Researcher: The target is a DUF4431 domain-containing protein from Betaproteobacteria: MGIRIRVLSMSLASLFYLSANATNCLKYEPDVVALTGLLHRATFPGKPNFESVASGDEPETGFYLTLKQRICTQQDSGPDRQGHDSVNEVQLVLTPDQYDSLRPQIGKQVALRGQLFSSFTGHHHTDVLLRVTQ

The starting design is a nanobody, numbered sequentially along its chain: QVQLQESGGGLVQAGGSLRLSCAASGYTSSIYGTGWYRQAPGKEREFVAAINSDGRTWYADSVKGRFTISRDNAKNTVYLQMNSLKPEDTAVYYCAATTRSGDKFDYWGQGTQVTVSS

How does it sit?

Modeller: Structures and binding outcomes here are all computed predictions, not measurements. The nanobody lies mostly against target loops. Its F47, A50, W58 and F105 gather around target P79, while W58, T98 and F105 contact target F120, whose backbone hydrogen-bonds to binder N52. Binder Y32 rests on target F50, T121 and H123. Binder D103 and K104 form salt bridges with target R131 and E29, respectively.

Researcher: Each round mutates the parent sequence, the best design so far. In CDR2, W58 lies against target P79, Q82 and F120. Does W58→H weaken binding?

Modeller: Yes, sharply, in the prediction, and no reliable pose emerges. The smaller, more polar histidine probably cannot replace tryptophan's broad face over the proline and phenylalanine.

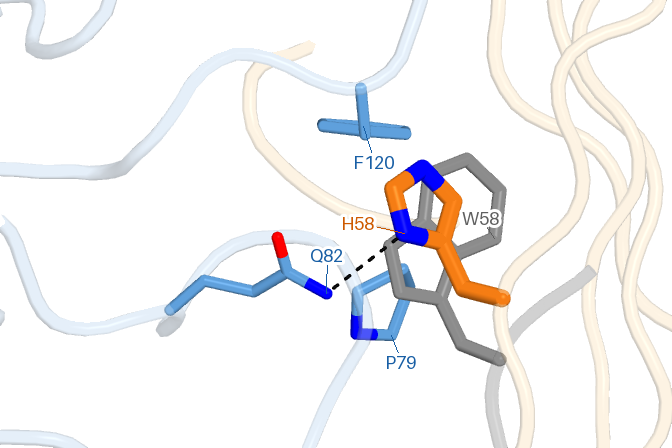
W58→H beside target P79, Q82 and F120, with the old side chain gray, the new one orange and target residues blue. Dashes in these pictures mark polar contacts in a single prediction; the text follows the consensus of the predictions, so the two can differ.

Researcher: Would you expect Y32→K, at the CDR1 tyrosine touching target F50, T121 and H123, to help the binder engage?

Modeller: No, it should hinder engagement badly. The model finds no convincing placement. Lysine likely suffers by putting a flexible, charged chain where a flat ring lay.

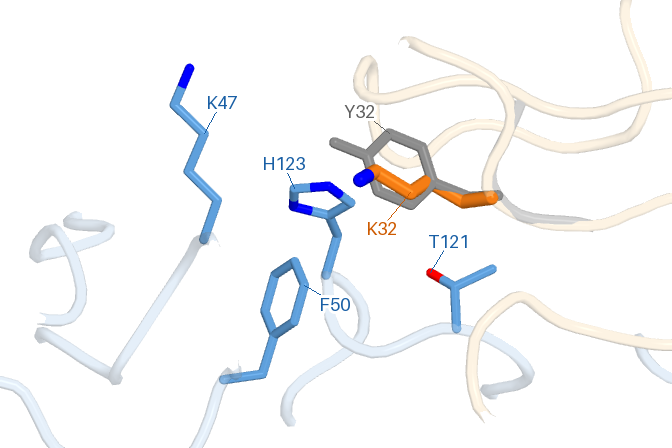
Y32→K with target K47, F50, T121 and H123.

Researcher: A50, in CDR2, sits against target P79. Is binding better after A50→S, or not?

Modeller: Not. It's predicted to be far worse, with no dependable pose. The added hydroxyl may be buried against the proline without a hydrogen-bond partner.

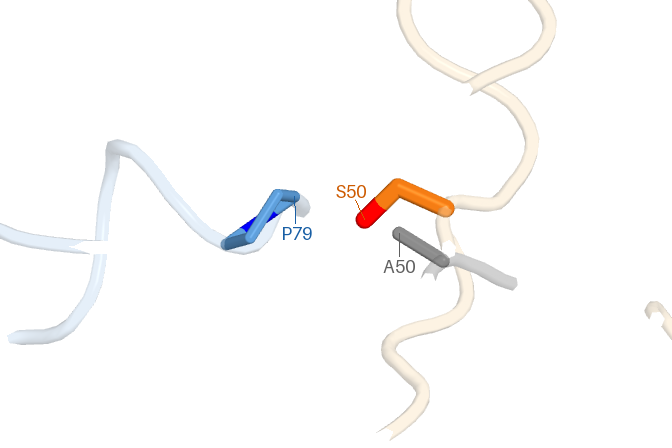
A50→S next to target P79.

Researcher: In CDR3, T98 contacts target F120. Does the T98→V variant lose or gain affinity?

Modeller: It gains predicted affinity and becomes the parent sequence. Valine touches both F120 and T121, and the pose shifts. Binder W58 reaches target G78, binder R100 meets target F50, and binder G102 makes a backbone hydrogen bond to T121. Meanwhile Y32 leaves F50 and H123, and N52 loses its hydrogen bond. Swapping a hydroxyl for a methyl plausibly suits the neighbouring phenyl ring.

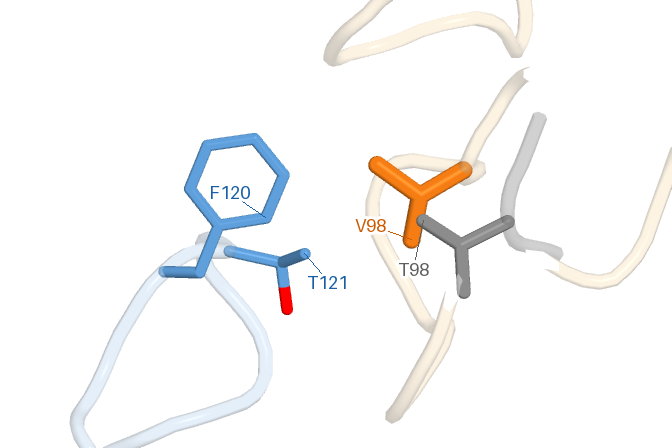
T98→V with target F120 and T121.

Researcher: What's the verdict on V98→I, at that same contact with target F120 and T121?

Modeller: Neutral. Predicted binding is about unchanged, so valine stays. Isoleucine keeps both contacts, though binder R100 slips off target F50. The site seems to favor a nonpolar branched residue without rewarding an extra carbon.

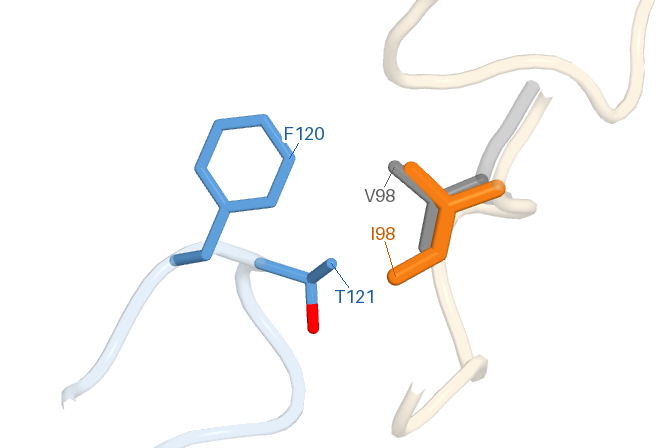
V98→I with target F120 and T121.

Researcher: Binder W58 now covers target G78, P79 and F120. Does W58→L weaken binding?

Modeller: Yes, the predicted loss is large, and the pose becomes uncertain. Taken with histidine, this suggests that neither a small ring nor hydrophobicity alone supplies tryptophan's coverage.

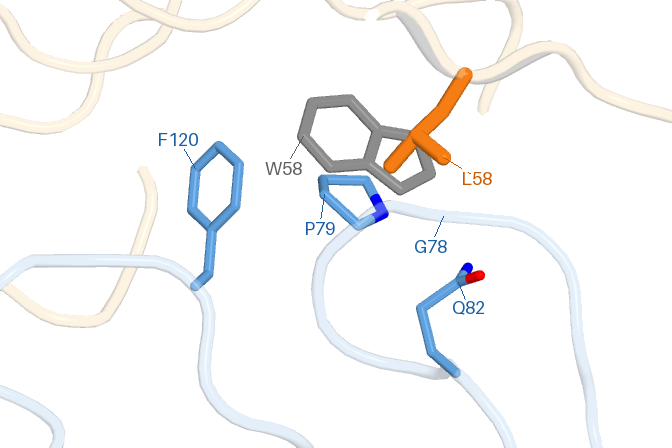
W58→L laid onto the parent's pose, with target G78, P79, Q82 and F120.

Researcher: F105, in CDR3, touches target P79 and F120. Would you expect F105→D to help engagement?

Modeller: No, it should hinder it severely, and no trustworthy complex forms in the model. Aspartate removes the ring and brings a charge beside two nonpolar side chains, which is probably costly.

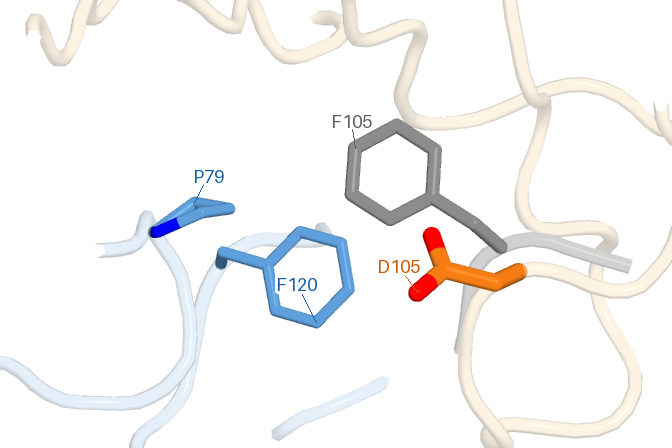
F105→D with target P79 and F120.

Researcher: Take the same phenylalanine, against target P79 and F120. Is binding better after F105→Y, or not?

Modeller: Better, yes, by prediction, and it joins T98→V in the parent sequence. Tyrosine keeps F120 but gives up P79, while binder D103 gains a backbone hydrogen bond to target R131. Retaining a ring may explain why it is tolerated, and the gain may come indirectly through D103.

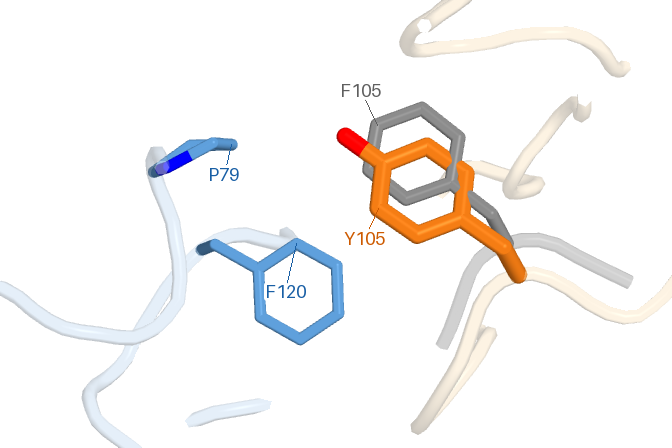
F105→Y with target P79 and F120.

Researcher: Besides that bond to R131, D103 in CDR3 now touches target V93 and hydrogen-bonds to target H124. Does D103→L lose or gain affinity?

Modeller: It loses a great deal of predicted affinity, leaving no credible pose. Leucine might suit V93, but its side chain cannot hydrogen-bond, and it removes a negative charge near R131.

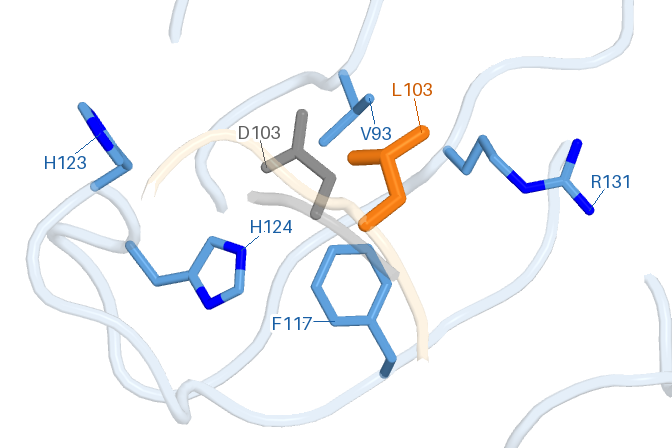
D103→L among target V93, F117, H123, H124 and R131.

Researcher: S101, in CDR3, only grazes target F50, T121 and H123. What's the verdict on S101→A?

Modeller: Neutral, with modelled binding much the same, so serine stays. Alanine still brushes F50 and H123, suggesting that the hydroxyl contributes little.

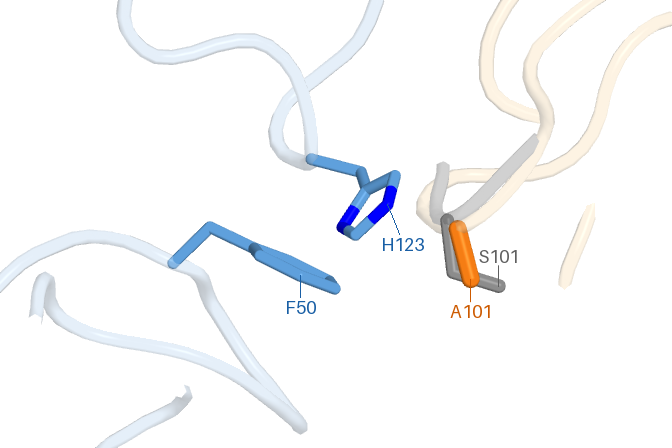
S101→A near target F50 and H123.

Researcher: K104, also in CDR3, now has only glancing contact with target F120 and R131. Does K104→R weaken binding?

Modeller: No, predicted binding looks unaffected, and lysine is kept. Arginine lies against R131, but this brings two positive charges together, so packing and repulsion may cancel.

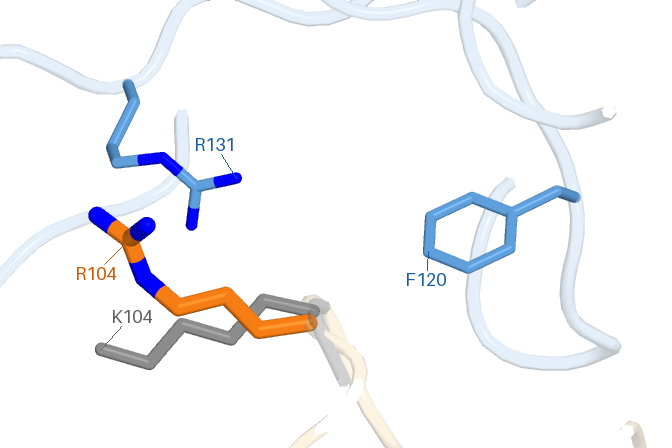
K104→R with target F120 and R131.

Researcher: Back to S101 and its light touch on target F50, T121 and H123. Would you expect S101→I to help?

Modeller: No, it should hinder engagement substantially. Isoleucine presses on H123 and the pose moves. Some starting contacts return, including Y32 with H123 and N52's hydrogen bond, but the binder's W58, V98 and R100 lose target G78, T121 and F50, respectively. Since alanine is tolerated, branched bulk is the likely problem.

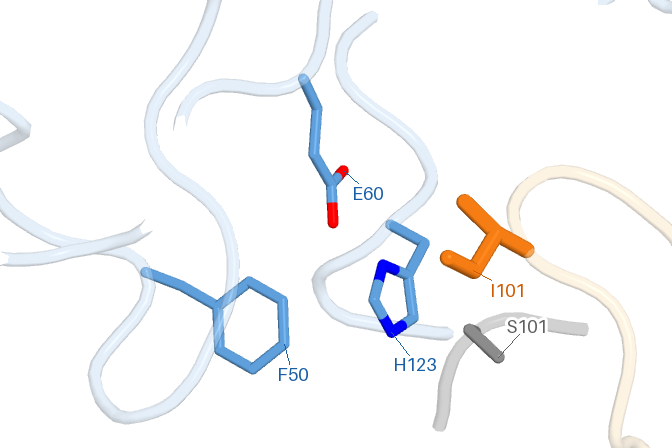
S101→I with target F50, E60 and H123.

Researcher: G102, in CDR3, makes backbone hydrogen bonds to target T121 and H124. Is binding better after G102→E, or not?

Modeller: Not. The prediction is much worse. Glutamate finds no stable contact, and the pose shifts. Binder Y32 and N52 recover their starting contacts, but R100 loses target F50 and its backbone bond to target G122. This stretch may need glycine's small size or flexibility to approach closely.

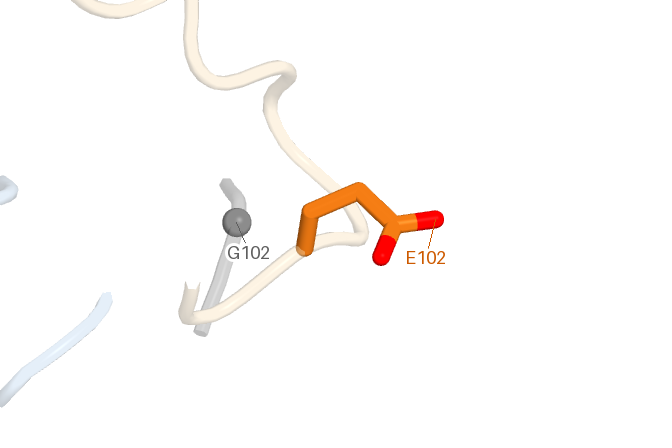
G102→E, with no target residue close enough to be drawn.

Researcher: In the parent sequence, CDR1's Y32 rests on target T121 alone. Does Y32→W lose or gain affinity?

Modeller: Neither, as modelled, so tyrosine remains. Tryptophan keeps T121 and adds a hydrogen bond to the backbone of target F120, without evident benefit. Given the lysine result, an aromatic ring seems to matter more than which one it is.

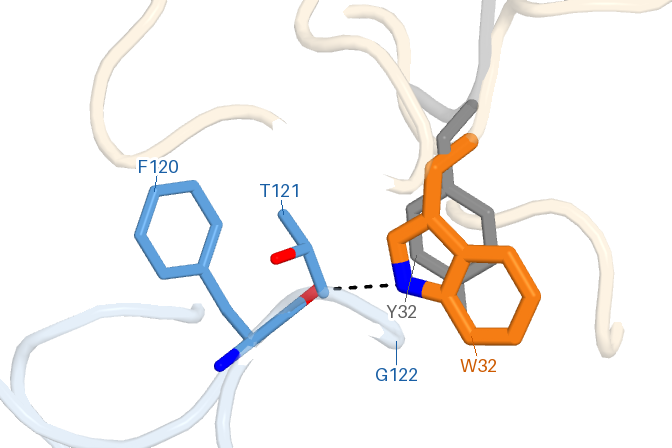
Y32→W with target F120, T121 and G122.

Researcher: Its CDR1 neighbour G33 has no lasting contact with the target. What's the verdict on G33→M?

Modeller: Favorable. Predicted binding improves, and the mutation enters the parent sequence. Methionine reaches both target P79 and F120, probably filling space between them with a flexible, nonpolar chain. The gain comes even though binder W58 lets go of G78 and Y105 of F120.

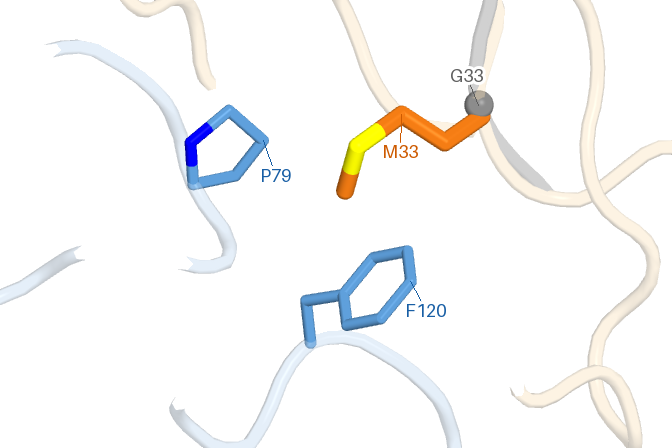
G33→M with target P79 and F120.

Researcher: G102 still bonds through its backbone to target T121 and H124. Does G102→N weaken binding?

Modeller: Yes, heavily, according to the prediction, so glycine stays. Asparagine only skims those residues, and binder R100 loses its backbone hydrogen bonds to target T121, G122 and H123. A neutral side chain is thus disruptive too, pointing to crowding or backbone geometry rather than glutamate's charge alone.

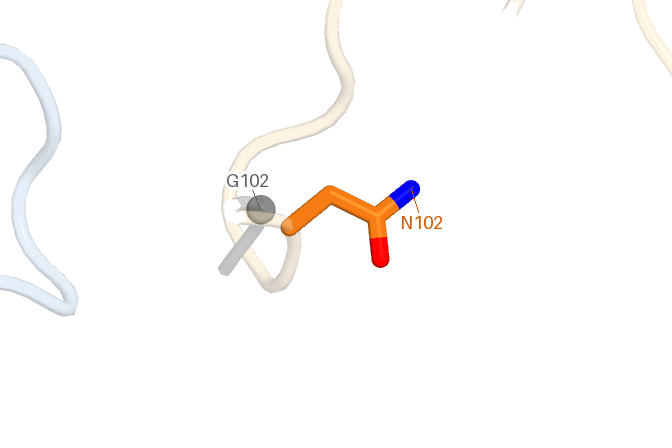
G102→N, with no target residue near enough to appear.

Researcher: Which design comes out best overall?

Modeller: The one carrying G33→M + T98→V + F105→Y. It is predicted to bind far better than the start, with a confidently modelled interface: QVQLQESGGGLVQAGGSLRLSCAASGYTSSIYMTGWYRQAPGKEREFVAAINSDGRTWYADSVKGRFTISRDNAKNTVYLQMNSLKPEDTAVYYCAAVTRSGDKYDYWGQGTQVTVSS

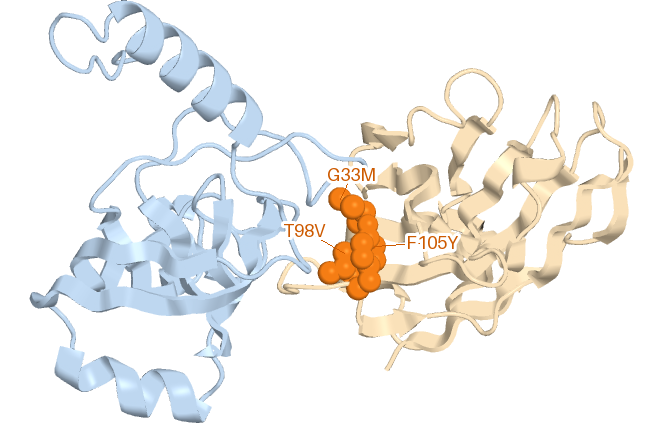
The final complex, with the target pale blue, the binder pale orange and the side chains that differ from the start as orange spheres.

Researcher: So what does this target want from a binder?

Modeller: The predictions favor nonpolar cover over target P79 and F120. Binder M33 spans both, F47, A50 and W58 surround P79, and V98 meets F120 and T121. They favor tryptophan at 58, alanine at 50, valine or isoleucine at 98, and an aromatic at 32. Tyrosine does best of the residues tried at 105, although it ends up without a steady contact.

They also favor a close fit between binder residues 100 to 103 and the target's T121 to H124 loop, held largely by backbone hydrogen bonds. That means a small residue at 101, glycine at 102, and aspartate at 103 to meet H124 and R131. Position 104 accepts lysine or arginine. The changes to avoid, on these predictions, are shrinking W58, adding a hydroxyl at 50, putting charge at 32 or 105, crowding 101 or 102, and making 103 hydrophobic.